# Binding the K137 helix of a GNAT acetyltransferase

## The site and the starting interface

The most distinctive residue of this site was the target's K137, a lysine near the end of a helix that also presents L133 and L136. Its long side chain offers a positive charge at the tip and a greasy stretch below it, so acidic and nonpolar binder residues can both use it. Around it lie the acidic E129 and D106, the basic R132, K141 and K151, and a loop running through G139 and P142.

The target was a bacterial GNAT family acetyltransferase, one of the enzymes that move an acetyl group from acetyl-CoA to a substrate. The structures were computer models, and every effect on binding was predicted from those modelled interfaces, not measured.

Target sequence: MNIERVDYQNPTHAAAVIEMLNHYAEDPMGGGESLSENTRATLIQEMAKRPTVFSFIAWNEQGQAIGLVNCVEGFSTFAAKPLCNVHDIAVRDGYRGKGIAQQLFDAVKQEAATRGCCKLTLEVLSGNEPARLAYLKYGFKPYELDPEMGKAEFWEFKL

The binder was a 64-residue helical miniprotein.

Starting binder sequence: SMYDLTREEQIERFRSMVETLAAEGYTDERIVKILVDDDPDKVLSREVAEELIAENRERKARAQ

In the starting model, the binder met K137 from two sides. M2, in the N-terminal loop, and M17, on helix 1, lay against it, while D39 and D41, in the loop after helix 2, formed salt bridges with it. Elsewhere on helix 1, R13 reached the target's Y138, and E24 paired with R132 and K151. On helix 2, R30 paired with E129, and I34 covered L133. This design was the first baseline.

## Helix 2 and the R13 position

Trial 1 was I34Y, on helix 2 of the binder. The mutant was expected to be a weaker binder, so the baseline stayed. I34 had packed against the target's L133, a simple nonpolar contact. The model did not place Y34 with confidence, so the contacts cannot say why the larger, more polar side chain was disfavored.

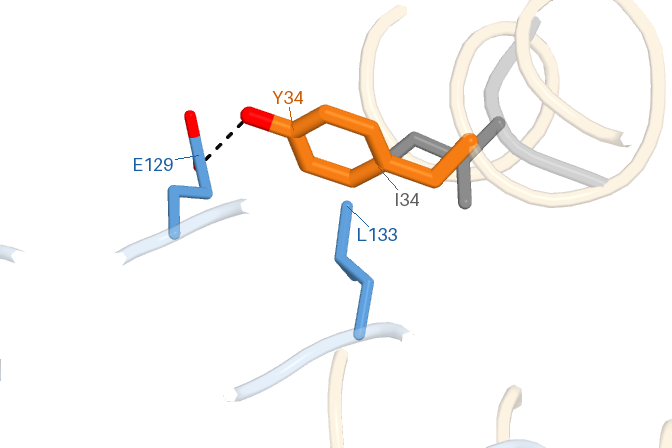
Close-up of I34Y beside the target's E129 and L133, with the old side chain in gray, the new one in orange and the target's residues in blue. In every panel, a dashed line is a polar contact in that particular model; only those that persist from model to model count as bonds in the text.

Trial 2 was R13W, on helix 1. It was computed to be strongly unfavorable, and the baseline was kept. R13 had used its side chain to hydrogen-bond to the backbone of the target's Y138 and had lain against that residue, though its positive charge sat near that of K109. W13 had no reliable position in the model; its bulky ring system may simply have been hard to fit here.

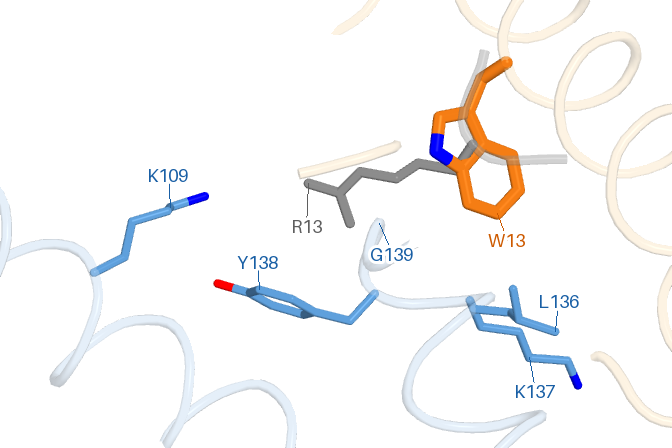
Close-up of R13W with the target's K109, L136, K137, Y138 and G139.

Trial 3, on helix 2, was R30M. This mutation was expected to reduce affinity, and it was not carried forward. R30 had formed a salt bridge with the target's E129. Methionine is similar in length but has no charge, so it could not restore that pairing, which is the likely reason for the loss. The new side chain's own position was uncertain.

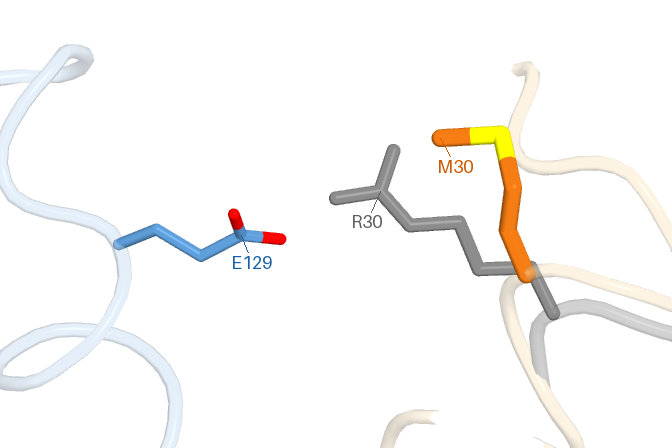
Close-up of R30M with the target's E129.

Trial 4 returned to helix 1 with R13N. It was computed to be roughly neutral, and the baseline stayed as it was. N13 kept a side-chain hydrogen bond to the backbone of the target's Y138 but gave up the packing there, along with the crowding of like charges near K109. Nearby, the binder's M17 gained contact with L133, while S1 lost its backbone hydrogen bond to D106. These gains and losses may have cancelled out.

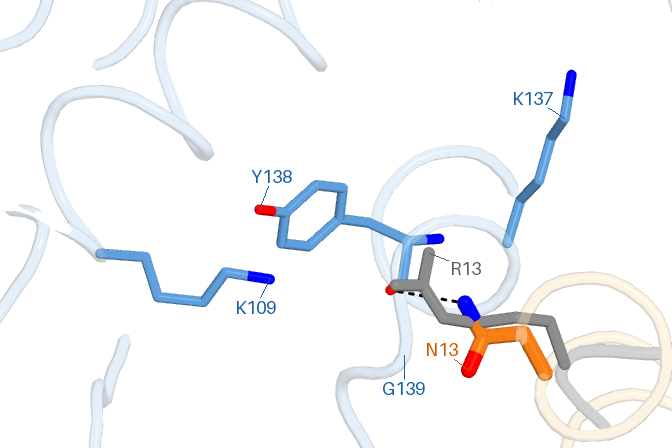
Close-up of R13N with the target's K109, K137, Y138 and G139.

Trial 5 was R13V, at the same position. Its predicted affinity was about level with the baseline's, which was retained. V13 could not hydrogen-bond through its side chain, so the link to Y138 was gone; instead it packed against the target's K137. Removing a positive charge from the neighborhood of K109 may have made up for the lost hydrogen bond.

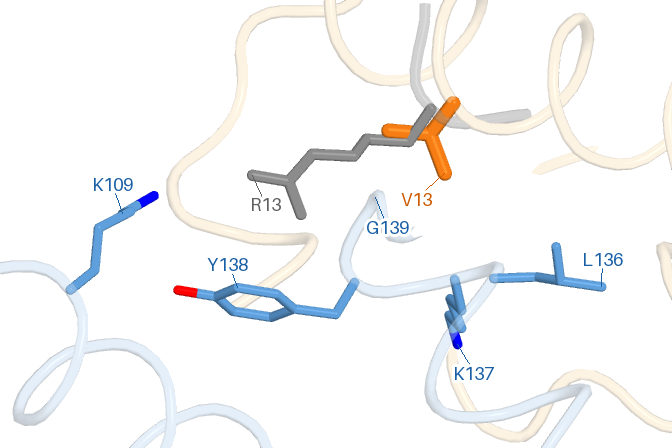
Close-up of R13V with the target's K109, L136, K137, Y138 and G139.

## The N-terminal loop, the acidic loop and the K141 edge

Trial 6 was M2F, in the N-terminal loop. It was expected to enhance affinity and became the new baseline. M2 had packed on the target's K137. F2 did the same, and its backbone also hydrogen-bonded to Q102. Around it, the binder's S1 gained a side-chain hydrogen bond to D106, Y3 settled against Q102, and R13 moved out of K109's reach and bonded to the backbone of K137 as well as Y138. The flat aromatic ring probably suited the long lysine side chain, but the neighbors' gains may have mattered as much.

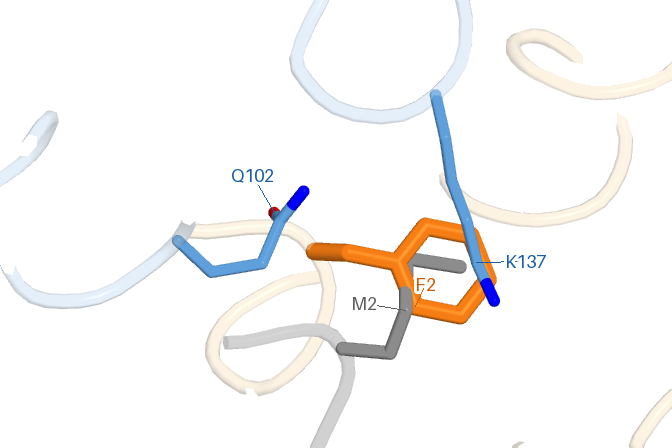
Close-up of M2F with the target's Q102 and K137.

Trial 7 was R13K, made on the F2 baseline. The mutant was expected to be a weaker binder and was set aside. R13 now hydrogen-bonded to the backbone of the target's K137 and Y138 and lay against both, as well as G139. Lysine keeps the positive charge, but the model gave K13 no dependable position. The result suggests that charge alone does not replace arginine, though the contacts cannot show what was missing.

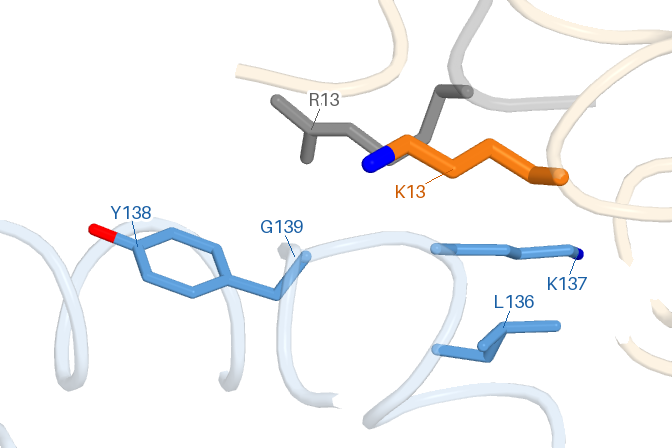
Close-up of R13K with the target's L136, K137, Y138 and G139.

Trial 8 was D41H, in the loop after helix 2. It was computed to be unfavorable, and the baseline held. D41 had formed a salt bridge with the target's K137, whereas H41 made no lasting contact. The binder's Y3 picked up a hydrogen bond to K137, but S1 lost its side-chain bond to D106, F2 its backbone bond to Q102, and Y3 its packing on G99. Losing a negative charge opposite a lysine is the plainest explanation.

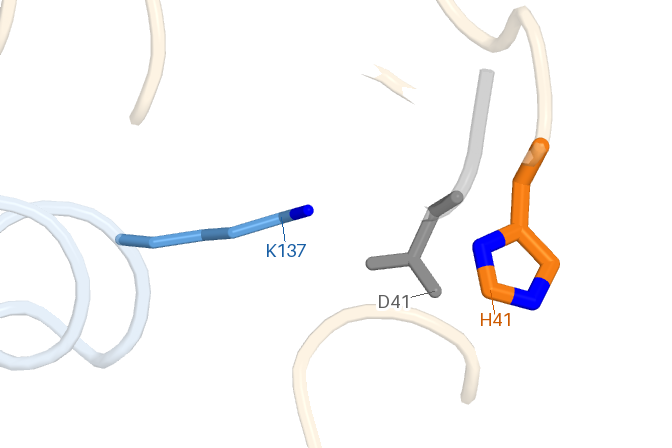
Close-up of D41H with the target's K137.

Trial 9 was S16D, on helix 1. No real change in affinity was expected, and the baseline was left alone. S16 had made only slight contact with the target's K141. D16 both packed on that lysine and formed a salt bridge with it, a sensible match of charges. The contacts do not explain why this brought no predicted benefit.

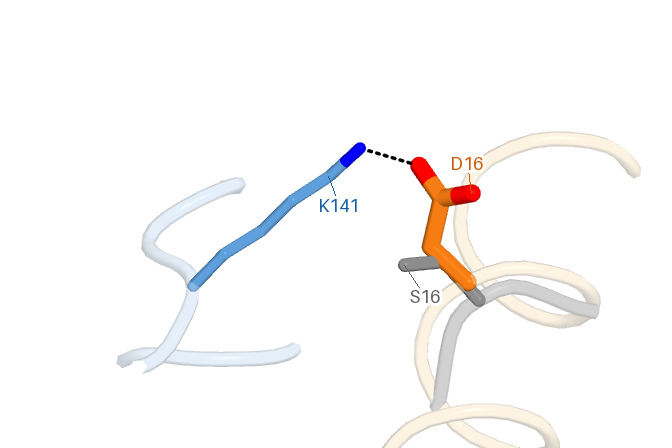
Close-up of S16D with the target's K141.

Trial 10 was F2E, back in the N-terminal loop. This mutation was expected to reduce affinity, so F2 remained in the baseline. The phenylalanine had packed on the target's K137, with a backbone hydrogen bond to Q102. E2 held neither contact, even though its negative charge might seem to suit a lysine. S1 also lost its packing on Q102 and its side-chain bond to D106, and R13 moved back toward K109. The likely reason is that glutamate lacks the nonpolar surface that phenylalanine laid against K137.

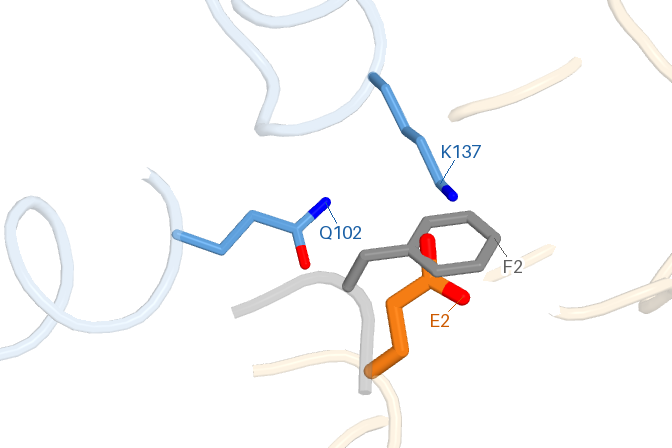
Close-up of F2E with the target's Q102 and K137.

## The L133–L136 face and its surroundings

Trial 11 was I34Y again, now with F2 in the baseline. It was computed to be favorable and was carried forward. I34 had only packed on the target's L133. Y34 packed on both E129 and L133, and its side chain hydrogen-bonded to the backbone of both. That outweighed some losses in the prediction: R13 no longer packed on Y138, T20 left L136, and D38 came close to the like-charged E129. The tyrosine probably helped by joining an aromatic ring to a polar group. M2F was the only difference from the baseline of trial 1, but the contacts do not show how it reversed the outcome.

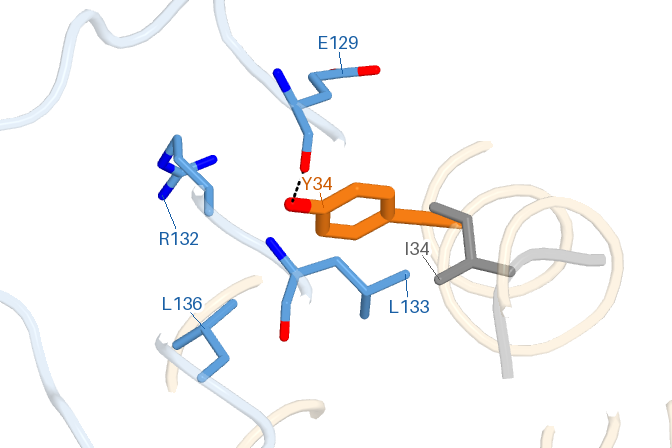
Close-up of I34Y with the target's E129, R132, L133 and L136.

Trial 12 was M17I, on helix 1. The mutant was expected to be a stronger binder and became the baseline. Both M17 and I17 packed on the target's L136 and K137, so the residue's own list of contacts did not change. The differences lay next to it: the binder's F14 now packed on K137, and D39 on L133. The more compact side chain may have let these neighbors settle closer, though the contacts cannot prove it.

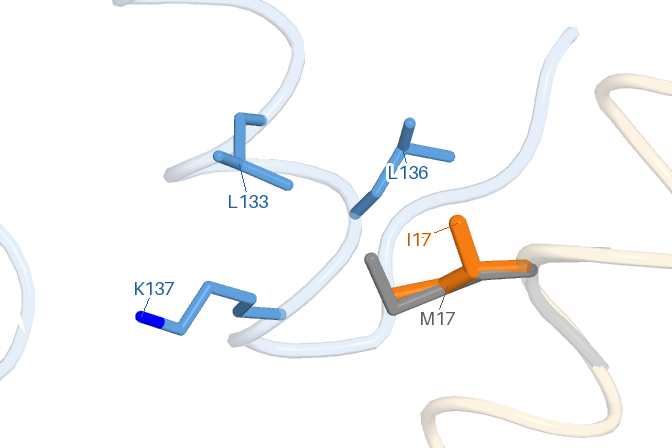
Close-up of M17I with the target's L133, L136 and K137.

Trial 13 was R13N, now tested with F2, I17 and Y34 in place. A large drop in affinity was predicted, and the baseline stayed. N13 kept its side-chain bond to the backbone of the target's K137 but lost the one to Y138 and the packing on K137 and G139. The N-terminal loop loosened too: S1 lost its backbone bond to D106 and its packing on Y138, and F2 its backbone bond to Q102. Y3 gained only a contact with K98. Asparagine is probably too short to cover what arginine did in this baseline.

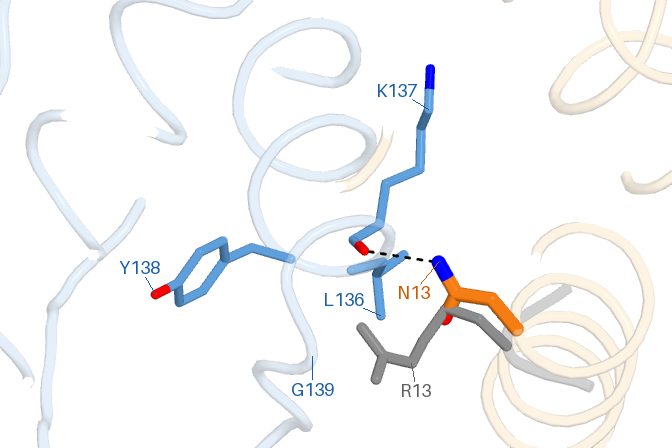
Close-up of R13N with the target's L136, K137, Y138 and G139.

## The aromatic residues and E24

Trial 14 was F2Y, which adds a single hydroxyl group. It was computed to be strongly unfavorable and was dropped. Y2 still packed on the target's K137, but its backbone bond to Q102 was gone. S1 exchanged its backbone bond to D106 for a side-chain one and lost its packing on Q102 and Y138, while D39 gained packing on K137. The extra polar group may have been unwelcome where phenylalanine had packed.

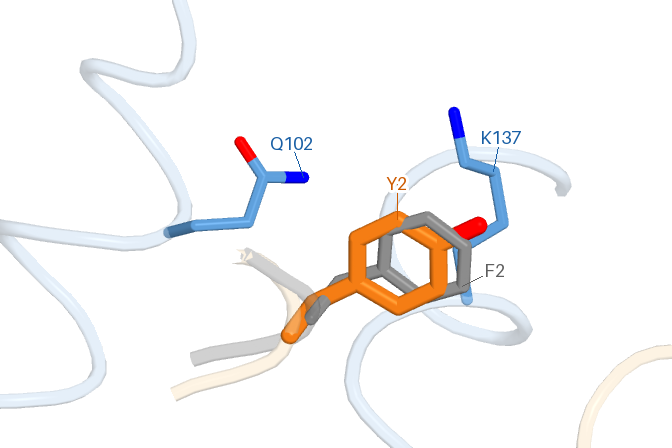
Close-up of F2Y with the target's Q102 and K137.

Trial 15 was F14D, on helix 1. The mutant was expected to be a much weaker binder, and F14 stayed. The phenylalanine had packed on the target's K137. Aspartate offers a charge opposite to the lysine's, but it is small and has little nonpolar surface, which probably cost more than the charge could return. D14 could not be placed reliably, so no new contact can be described.

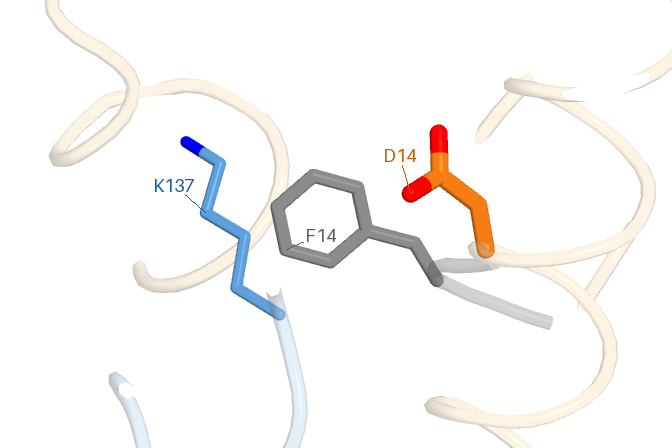
Close-up of F14D with the target's K137.

Trial 16 was E24H, farther along helix 1. It was expected to reduce affinity, and the baseline was unchanged. E24 had formed salt bridges with two target residues, R132 and K151. H24 instead packed on P142 and hydrogen-bonded to E144. S16 gained a bond to K141 and Y34 one to E129, while S1 lost its packing on Y138 and D38 moved away from E129. Giving up a negative charge between two basic residues probably outweighed the new contacts.

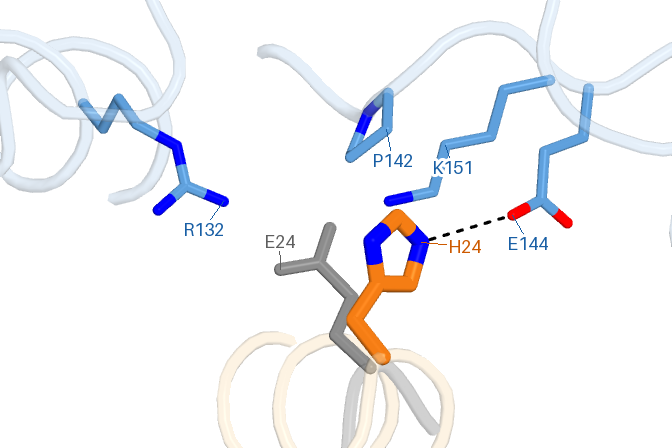
Close-up of E24H with the target's R132, P142, E144 and K151.

Trial 17 was Y34F, which removes the hydroxyl gained on helix 2. It was computed to be unfavorable, so Y34 was kept. F34 packed more widely, touching the target's E129, R132, L133 and L136, but it could no longer hydrogen-bond to the backbone of E129 and L133. D39 also lost its packing on L133. The result suggests that the tyrosine's polar group mattered, not just its ring.

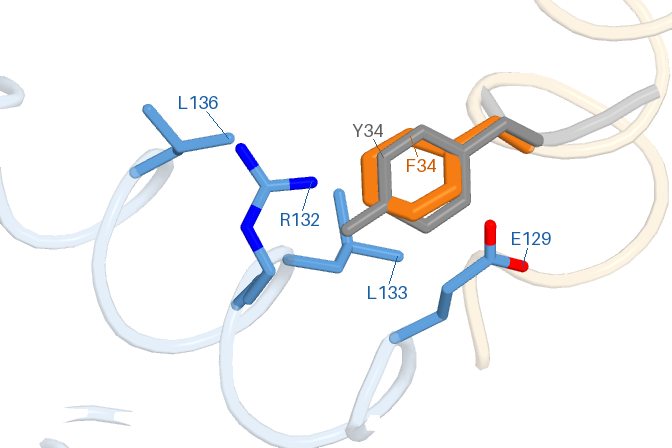
Close-up of Y34F with the target's E129, R132, L133 and L136.

Trial 18 was R13V, repeated on the current baseline. The mutation was expected to weaken binding greatly, and R13 remained. V13 still packed on the target's K137, but the side-chain bonds to the backbone of K137 and Y138 were lost, as was the contact with G139. S1 let go of Q102, D106 and Y138, although S16 gained a bond to K141. A small nonpolar side chain probably cannot stand in for arginine's reach and polarity here.

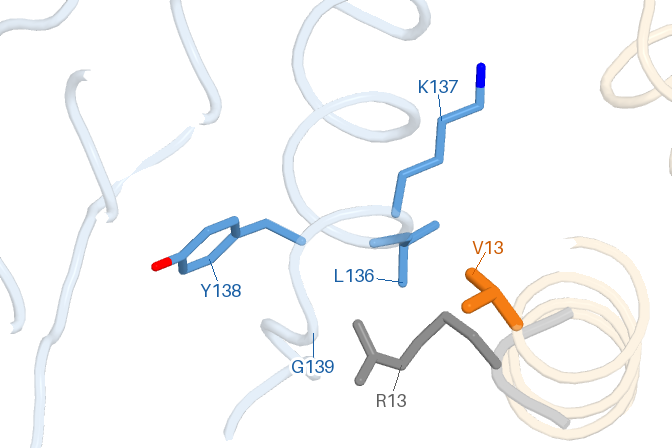
Close-up of R13V with the target's L136, K137, Y138 and G139.

Trial 19 was F2L, in the N-terminal loop. The mutant was expected to be a weaker binder, and the baseline stood. L2 kept the packing on the target's K137 and the backbone bond to Q102, and D39 even gained packing on K137. The listed contacts therefore do not explain the loss; the missing aromatic ring is one possible reason.

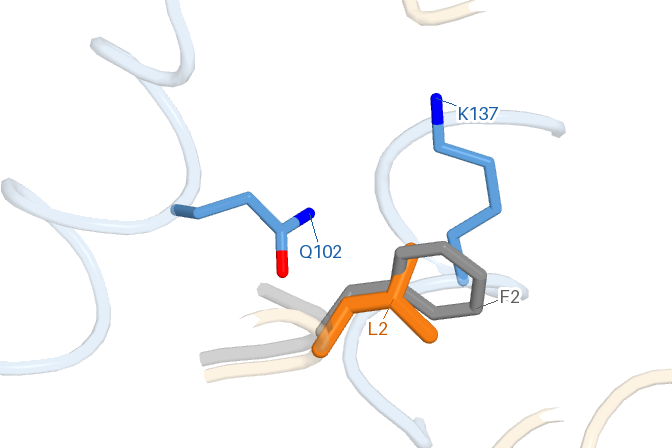
Close-up of F2L with the target's Q102 and K137.

The overall best design was the baseline set in trial 12, carrying M2F + I34Y + M17I. It was expected to be a far stronger binder than the starting design, and its interface was modelled with confidence.

Final binder sequence: SFYDLTREEQIERFRSIVETLAAEGYTDERIVKYLVDDDPDKVLSREVAEELIAENRERKARAQ

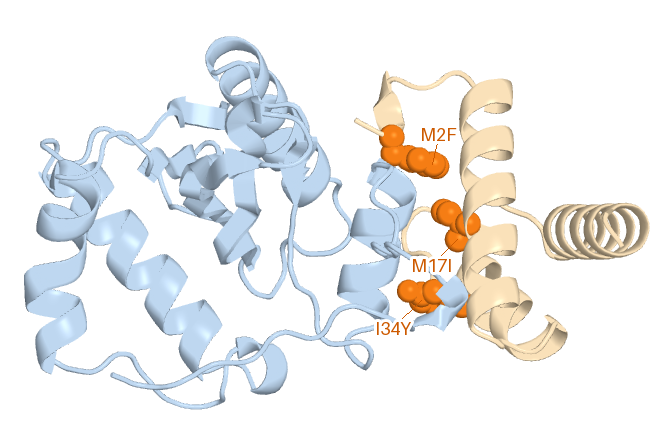
The whole final complex, with the target in pale blue, the binder in pale orange and the side chains that differ from the start as orange spheres.

## What this target wants from a binder

The predictions favor surrounding K137 with two kinds of partner. Nonpolar side chains cover its length: phenylalanine at position 2, phenylalanine at 14 and isoleucine at 17. Aspartates at 39 and 41 meet its charge, though only D41 was tested. Position 2 was demanding, as glutamate, tyrosine and leucine were all predicted to be worse than phenylalanine.

On helix 2, the predictions favor tyrosine at 34, where it can both pack on L133 and hydrogen-bond to the backbone of E129 and L133. Its benefit appeared only once F2 was present. They also favor a positive charge at 30 to face E129 and a negative one at 24 to face R132 and K151.

Arginine at 13 is best read in context. Asparagine and valine were predicted to be about as good in the starting design but much worse in the improved one, where arginine held the backbone of K137 and Y138. Lysine, tried only after M2F, was also disfavored, so a positive charge by itself did not seem to be enough.

The predictions advise against trading nonpolar surface near K137 for an acid, as at positions 2 and 14, and against removing charges that already have partners. A new salt bridge was no guarantee of improvement either, since the one to K141 made no clear difference.